Reading the Interface of a Minibinder for a WYL Domain Protein

Our starting design is an 89-residue helical minibinder, and its target is a WYL domain-containing protein from Chloroflexota. Nothing here is measured in a lab: every structure and every outcome is computed.

Target sequence: MVSASEADAIIAEHKVIAVNLRWSRDGRNYRLDAAVLSLESGHMLRLRGFVGRTNRSLAVLFENTPIRKYTVHDRHRDPVSREVIRQPHKHYWDDDWQDKRVYIPDDIRTGDPNEELLDFLAECNIELNGRYLPGTFRELSMP

Starting design: SELFDRIIDKAAGNPEAAQSLLKELAKAGDEAGARRVARRAAEYYRDHPEVASFAERLARMPLSDGREFEEEQLKFYKAARRVQEERRQ

Predicted structure:
């Protein structure tokens, strides 16, 4: 099991994603998955993202353990018609009690999942070799 | 790019990293990138000709042969992993 000290050390290392980064549709939800390589230790990690109607998350996993996680839960039911669903959800920062290494970074710009991803990469010291292809998240608003 | 060269250098001697990177590059359709990873791995394993030969074959395979590429990638991974296991013992 990864200690908190080891997790912090890995997060501080310079890491890279070699390929383009984009969201894939999964029904009405969106997922993101990429291999991450530490240029210092050679550790392989995974970047995982999820965007759904009521919640979204980003995580960096080492040996299947999320060593950093950012989550937003929208507990407020949006009365929104299809045309309003693009409003950024903010708000509910939550530590996952199942993950002792989950944190809520205070310098991530909340609201737009695309901006949240880029800020999360910066907070985790992950550089892109490829391009980030922003998601539009259109399916979230489908009737 | 220079960042990609650093990625290749770090991955070439780590079988899990090389396998993961080759898989990601193949999925992205980046044949040139996949060839570069494979060639660097062949150089890394030059003292183990069987492992290097698997890597050299990967470097010459078209990505359009998806299943064949995956099968050869697995052969490389197993051989490279065996070398790394022997080095630890």
């Amino acid at each position: 099991m990864v200690s908190a000290s080891e997790a912090d050390a890995i997060i501080a290392e310079h890491k890279v994603i070699a390929v383009n980064l984009r969201w894939s549709r999964d029904g009405r939800n969106y997922r993101l998955d990429a291999a991450v390589l530490s240029l210092e230790s050679g550790h392989m990690l995974r970047l995982r993202g999820f965007v759904g109607r009521t919640n979204r998350s980003l995580a960096v996993l080492f040996e299947n353990t999320p060593i950093r996680k950012y989550t937003v839960h929208d507990r407020h039911r949006d009365p929104v018609s299809r045309e309003v669903i693009r409003q950024p959800h903010k708000h509910y920062w939550d530590d996952d009690w199942q993950d002792k290494r989950v944190y809520i970074p205070d310098d991530i710009r909340t609201g737009d999942p695309n901006e949240e991803l880029l800020d999360f990469l910066a907070e985790c010291n992950i550089e892109l070799n490829g391009r980030y292809l922003p998601g539009t998240f259109r399916e979230l608003s489908m009737p | 790019s220079e960042l990609f060269d650093r990625i290749i250098d770090k991955a070439a001697g780590n079988p899990e990293a090389a396998q993961s990177l080759l898989k990601e590059l193949a999925k992205a359709g980046d044949e040139a990138g996949a060839r570069r990873v494979a060639r660097r791995a062949a150089e890394y394993y030059r003292d183990h000709p069987e492992v290097a030969s698997f890597a050299e074959r990967l470097a010459r395979m078209p990505l359009s042969d998806g299943r064949e590429f995956e099968e050869e990638q697995l052969k490389f991974y197993k051989a490279a992993r065996r070398v790394q296991e022997e080095r630890r013992q």

The binder lays its first two helices across a patch of strands and loops. At its N-terminus, Ser1 hydrogen-bonds to target Asn129, while Leu3, Phe4 and Ile7 gather around target Val16, Ala18, Glu127 and Asn129. Binder Arg6, Lys10 and Asn14 follow the target stretch from Leu37 to Gly42. On helix 2, Ala17 and Ser20 meet target Met44, Glu24 pairs with target Arg46, and Leu25 and Ala28 rest on target Val19.

All substitutions are in the binder. Each design is built on and compared with the template, the best design so far, which stays in place unless beaten.

1. Which better describes the design with Phe4Arg, Ala11Trp and Ala28Ile: a stronger binder than the template, or a weaker one? Prediction: much weaker. The model cannot place it reliably, so we reason from the template. Phe4 lies against target Asn129, Ala11 grazes target Leu37, and Ala28 sits on target Val19. Trading a ring for a charge while enlarging two alanines may crowd the interface.

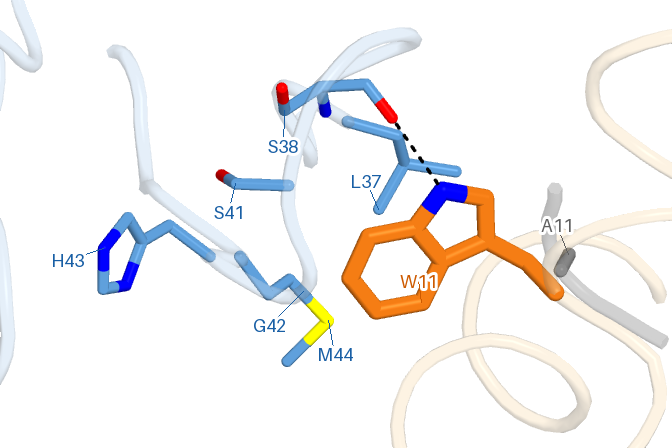
Ala11Trp near target Leu37, Gly42 and Met44, with the old side chain gray, the new one orange and target residues blue. The close-ups each come from a single predicted structure, whose polar contacts are dashed; the text goes by what most predictions agree on, which may be fewer bonds.

2. Would Phe4Tyr, Ile7Met and Leu25Val be preferred over the template for engaging the target? Prediction: no, the template binds better. Tyr4 still meets target Asn129, and Met7 keeps the isoleucine's partners while adding target Leu37. The shorter Val25, however, only brushes target Val19. Lost reach there, or methionine's greater flexibility, may outweigh the added contact.

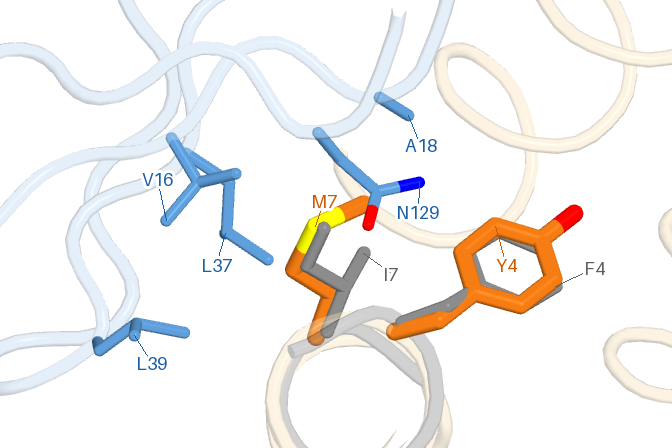
Ile7Met and Phe4Tyr with target Val16, Ala18, Leu37 and Asn129.

3. Are Ser1Arg and Leu25Phe predicted to strengthen or weaken binding? Prediction: they weaken it. Phe25 covers target Ala18 as well as Val19, but Arg1 gives up the serine's hydrogen bond to target Asn129 and finds no lasting partner. The broader packing may not repay that loss.

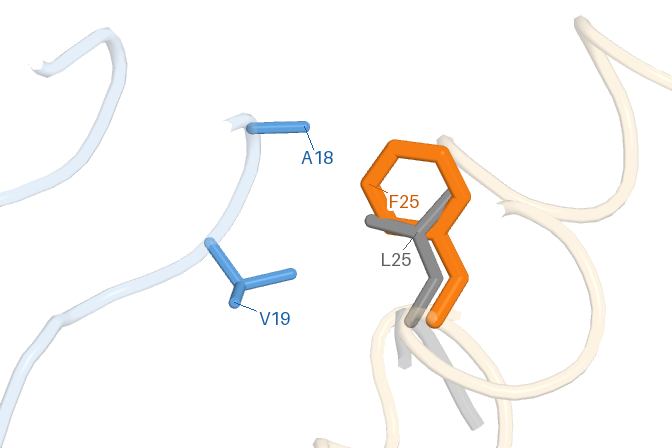
Leu25Phe beside target Ala18 and Val19.

4. Do Leu3Met, Lys10Glu and Ala17Leu make the modelled binder stick better? Prediction: no, far worse, with no dependable placement. In the template, Leu3 nestles against target Val16, Glu127 and Asn129, and Ala17 against target Met44. Lys10 lies along target Leu37, Leu39 and Gly42 and hydrogen-bonds to the Glu40 backbone. Glutamate is shorter and cannot donate that bond, making it a plausible suspect.

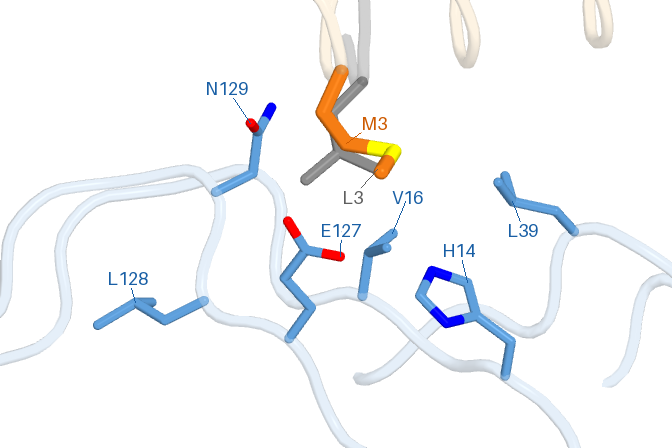
Leu3Met among target Val16, Glu127 and Asn129.

5. Is the design with Phe4Tyr, Arg6Ser and Glu16Phe a stronger binder or a weaker one? Prediction: much weaker. No trustworthy complex emerges. Serine probably cannot reach target Leu39 as Arg6 does, and a bulky ring replaces Glu16, which only skims target Met44. Design 2 still docks with Tyr4, so that substitution alone seems an unlikely explanation.

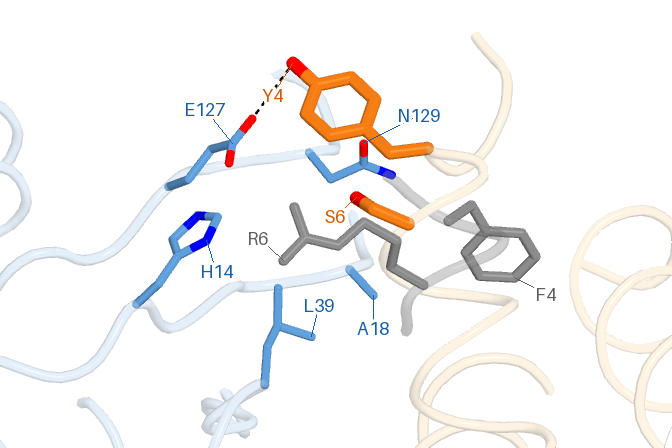
Phe4Tyr and Arg6Ser with target Ala18, Leu39 and Asn129.

6. Would we choose Leu3Ile, Phe4Ile and Glu16Lys over the template? Prediction: no, the template binds far better, and this design's position is unresolved. Isoleucine branches close to the backbone, so two in a row may fit poorly where Leu3 and Phe4 meet target Asn129. The charge reversal at the edge of target Met44 could also contribute.

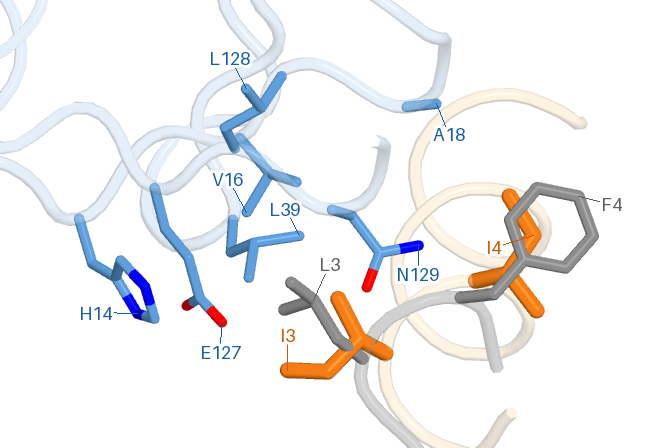
Leu3Ile and Phe4Ile near target Val16, Glu127 and Asn129.

7. Should Lys10Arg with Glu24Ala strengthen or weaken binding? Prediction: weaken it sharply. The model settles on no reliable arrangement. Alanine cannot keep Glu24's salt bridge to target Arg46. Arginine preserves Lys10's charge, but its broad tip may suit the target loop around Glu40 less well.

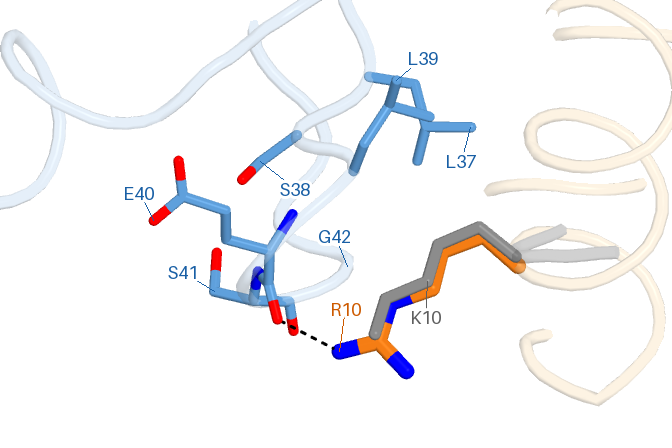
Lys10Arg beside the target stretch from Leu37 to Gly42.

8. Do Ala17Gln and Ser20His improve the modelled grip? Prediction: no, they make it far worse. His20 stays on target Met44, but Gln17 leaves it for target Leu37 and Gly42. Binder Lys10 loses those same two partners, Arg6 loses target Leu39, and binder Lys27 comes near the like-charged target Arg46. The larger side chains appear to push the binder out of register.

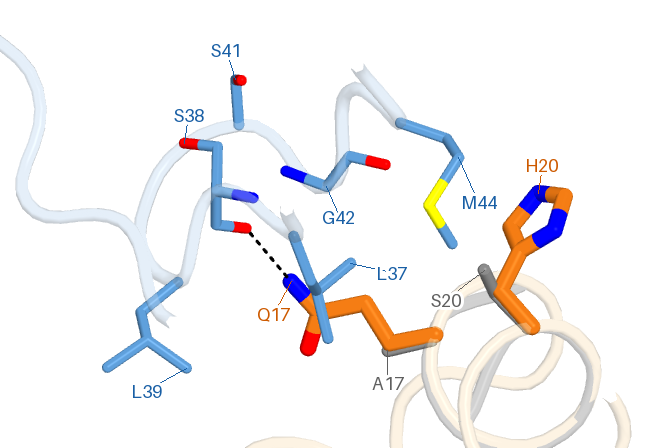
Ala17Gln and Ser20His near target Leu37, Gly42 and Met44, with the old binder laid onto the new pose.

9. Stronger or weaker: how does the design with Ile7Phe and Ala11Val compare? Prediction: much weaker, without a credible docking. In the template, Ile7 fits against target Val16, Ala18 and Asn129, and Ala11 sits one turn along, just within reach of target Leu37. Enlarging both may hold helix 1 off the surface.

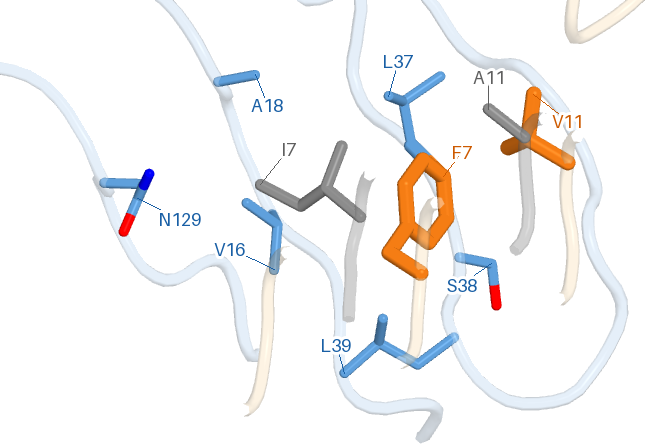
Ile7Phe and Ala11Val with target Val16, Ala18, Leu37 and Asn129.

10. Would Arg6Thr, Ile7Leu and Ala11Leu be preferred for engaging the target? Prediction: no, the template binds better. Thr6 lets go of target Leu39, and Leu7 moves from the isoleucine's partners to target Leu37 and Leu39. Binder Leu11 and Leu21 also settle on target Leu37. Meanwhile Lys10 loses both target leucines and its bond to the Glu40 backbone, so the new hydrophobic packing seems to displace something more useful.

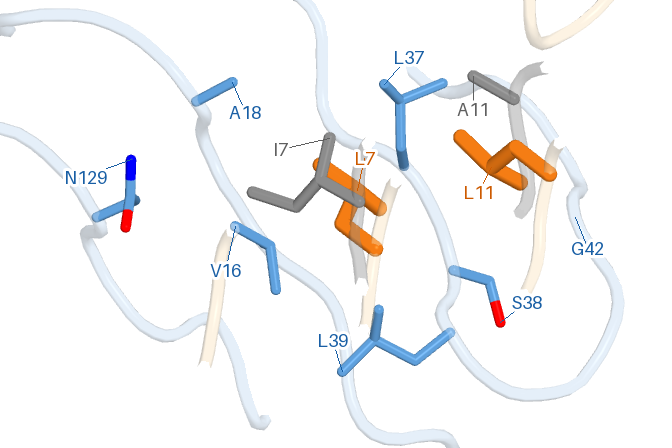
Ile7Leu and Ala11Leu with target Val16, Ala18, Leu37 and Leu39.

11. Are Phe4Leu and Leu25Ser expected to strengthen binding or weaken it? Prediction: weaken it greatly. Where this design sits is uncertain. Both substitutions shrink hydrophobic side chains, one facing target Asn129 and the other target Val19. They may loosen the interface or the packing of the binder's own helices.

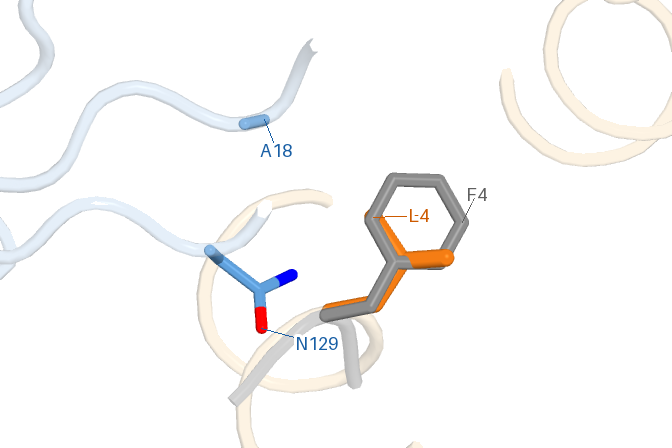
Phe4Leu beside target Ala18 and Asn129.

12. Do Lys10Asn and Leu21Tyr help the modelled binder hold on? Prediction: no, binding is far worse, and no convincing complex forms. Asparagine can donate a hydrogen bond but probably lacks lysine's reach across target Leu37 and Leu39. Tyrosine adds bulk where Leu21 only grazes target Ala18.

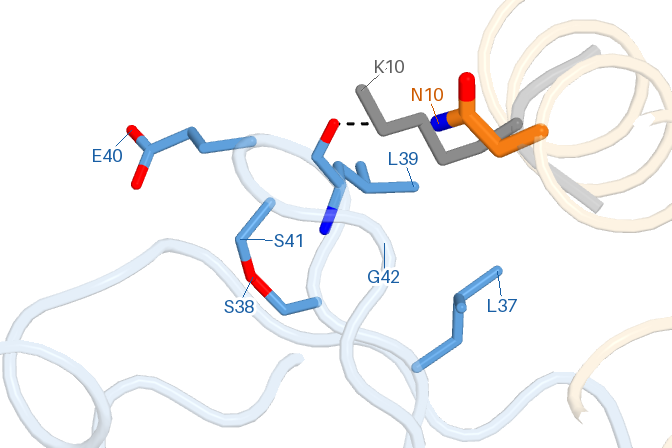
Lys10Asn beside target Leu37, Leu39, Glu40 and Gly42.

13. Is the design with Asn14Arg, Lys75Arg and Arg88Glu stronger or weaker than the template? Prediction: stronger. In the loop after helix 1, Asn14 hydrogen-bonds to the backbone of target Gly42. The longer Arg14 lies against Gly42 and bonds to the target's Ser41 backbone instead, while Lys10 adds a bond to the target's Leu39 backbone. Positions 75 and 88, in helix 5, have no lasting target contact before or after. A better hold on the target loop is the likely reason, though no substitution is tested alone. All three enter the template.

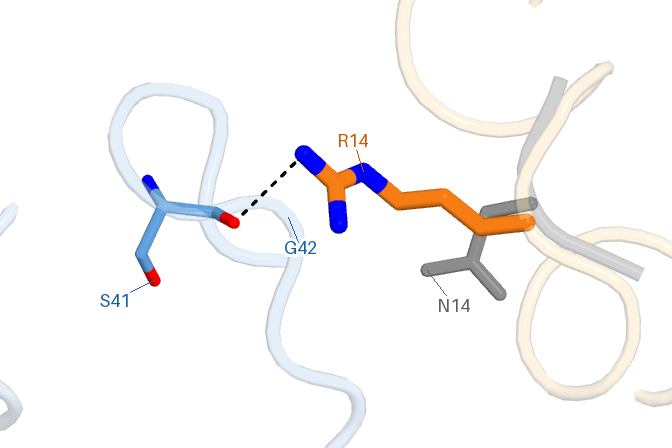
Asn14Arg beside target Ser41 and Gly42.

14. Would Phe4Tyr, Ser20Phe and Glu24Arg be chosen over this new template? Prediction: no, the template binds far better, and the model cannot position this design with confidence. Template Glu24 touches target Val19 and Ala35, bonds to the Ala35 backbone and pairs with Arg46. Arginine would turn that attraction into repulsion. Phe20 may also crowd target Met44, while Tyr4 alters what is now a light contact with target Ala18 and Asn129.

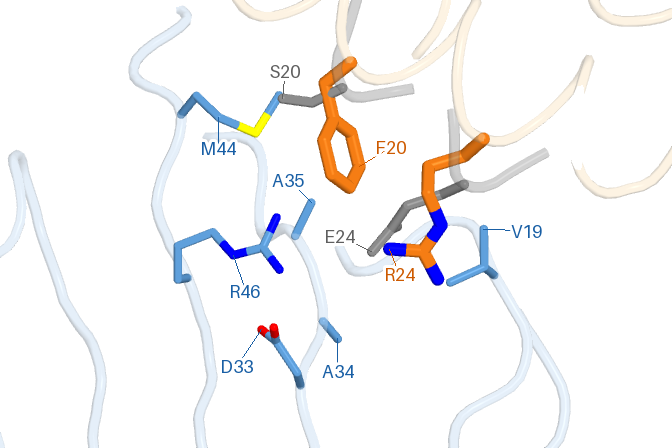
Glu24Arg and Ser20Phe near target Ala35, Met44 and Arg46.

15. Are Glu24Lys and Leu25Met predicted to strengthen or weaken binding? Prediction: they weaken it severely, leaving no reliable pose. Leu25 only brushes target Val19 in this template, so suspicion falls on the positive charge facing target Arg46. Alanine, arginine and lysine at position 24 all forfeit the salt bridge, which could explain their shared outcome.

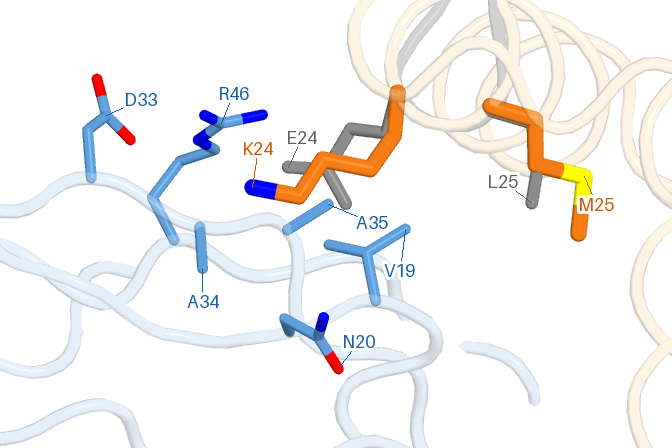
Glu24Lys and Leu25Met near target Val19, Ala35 and Arg46, with the variant laid onto the earlier design's pose.

16. Do Arg6His, Ala11Arg and Arg14Leu make the modelled binder stick better? Prediction: no, much worse. Its placement is undetermined. Leucine's side chain cannot make Arg14's hydrogen bond to target Ser41, histidine may fall short of target Leu39, and Arg11 adds bulk near target Leu37. All three changes border the same target loop.

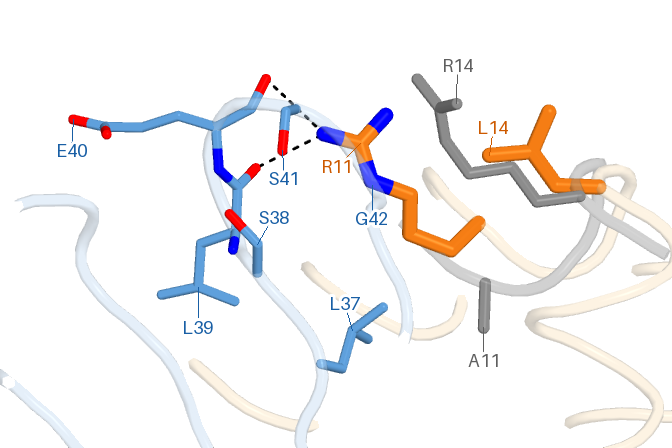
Ala11Arg and Arg14Leu along the target stretch from Leu37 to Gly42.

17. Which describes the design with Ser20Ile and Val37Ala: stronger or weaker? Prediction: stronger. Ile20 meets target Met44 as serine does, but offers a hydrophobic surface that should suit methionine, perhaps without the crowding of a histidine or phenylalanine ring. Binder Phe4 also gains a backbone hydrogen bond to target Asn129. Binder position 37, in helix 3, stays off the target, though an indirect effect is possible. Both substitutions join the template.

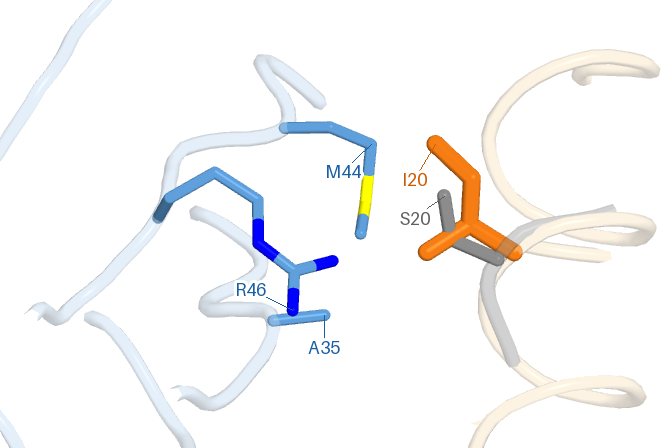
Ser20Ile with target Ala35, Met44 and Arg46.

18. Would Ser1Asp and Ala17Ser be preferred over the updated template? Prediction: no, the template binds better. Asp1 loses the hydrogen bond to target Asn129 and retains only a glancing touch. Ser17 trades packing on target Met44 for a bond to the target's Gly42 backbone, and Ile7 picks up target Leu37. These gains apparently fall short of the losses.

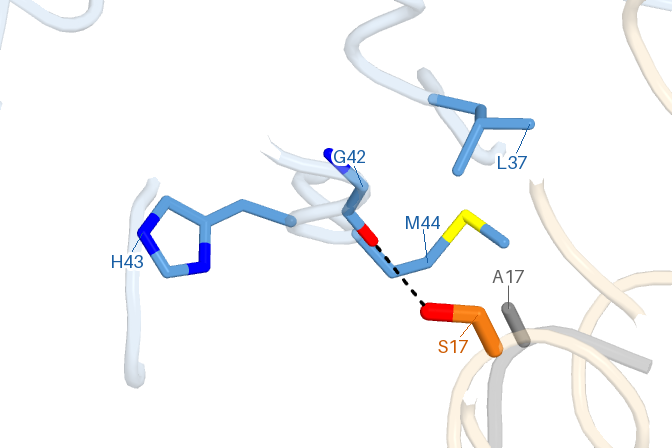
Ala17Ser near target Leu37, Gly42 and Met44.

19. Should Arg6Leu with Arg14Asp strengthen or weaken binding? Prediction: weaken it greatly, with no dependable complex. In the template, Arg6 rests on target Leu39 and Arg14 on target Gly42. Both replacements are shorter, and together they make the binder more negative near target Glu40, which may be unfavorable.

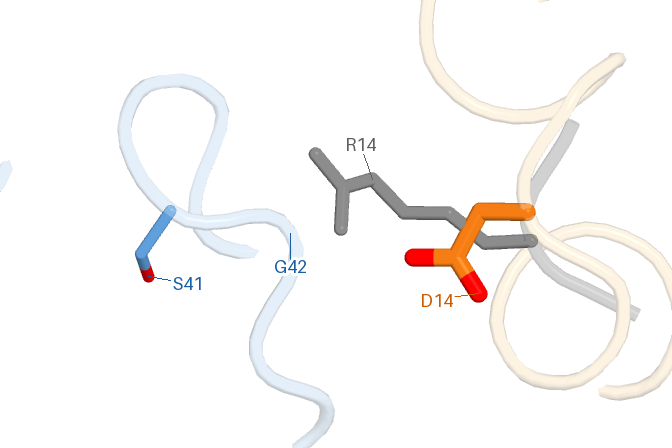
Arg14Asp beside target Ser41 and Gly42.

The best overall is design 17, carrying Asn14Arg, Ser20Ile, Val37Ala, Lys75Arg and Arg88Glu. It is predicted to bind far better than the starting design, with a confidently modelled interface.

Final design: SELFDRIIDKAAGRPEAAQILLKELAKAGDEAGARRAARRAAEYYRDHPEVASFAERLARMPLSDGREFEEEQLRFYKAARRVQEEREQ

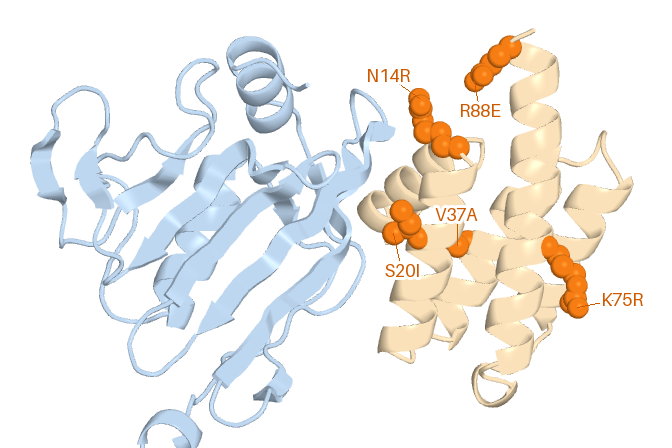
The whole final complex, with the target pale blue, the binder pale orange and side chains that differ from the start as orange spheres.

So what does this target want? Every design changes several residues at once, so these are patterns in the predictions. On the binder's first helix and N-terminus, they favor a small hydrogen-bonding Ser1 and hydrophobic Leu3, Phe4 and Ile7 around target Val16, Ala18 and Asn129. Along the target's Leu37 to Gly42 stretch, they favor long, positive side chains: Arg6, Arg14 and Lys10, which bonds to the loop's backbone. On helix 2, they favor small Ala17 and branched, hydrophobic Ile20 against target Met44, acidic Glu24 opposite target Arg46, and Leu25 and Ala28 near target Val19.

The predictions disfavor enlarging binder Ala11 or Ala17, placing a ring at position 20, shortening Arg6, replacing Lys10 even with arginine, and removing or reversing the charge of Glu24. Extra contacts appear to help only when the existing anchors stay in place.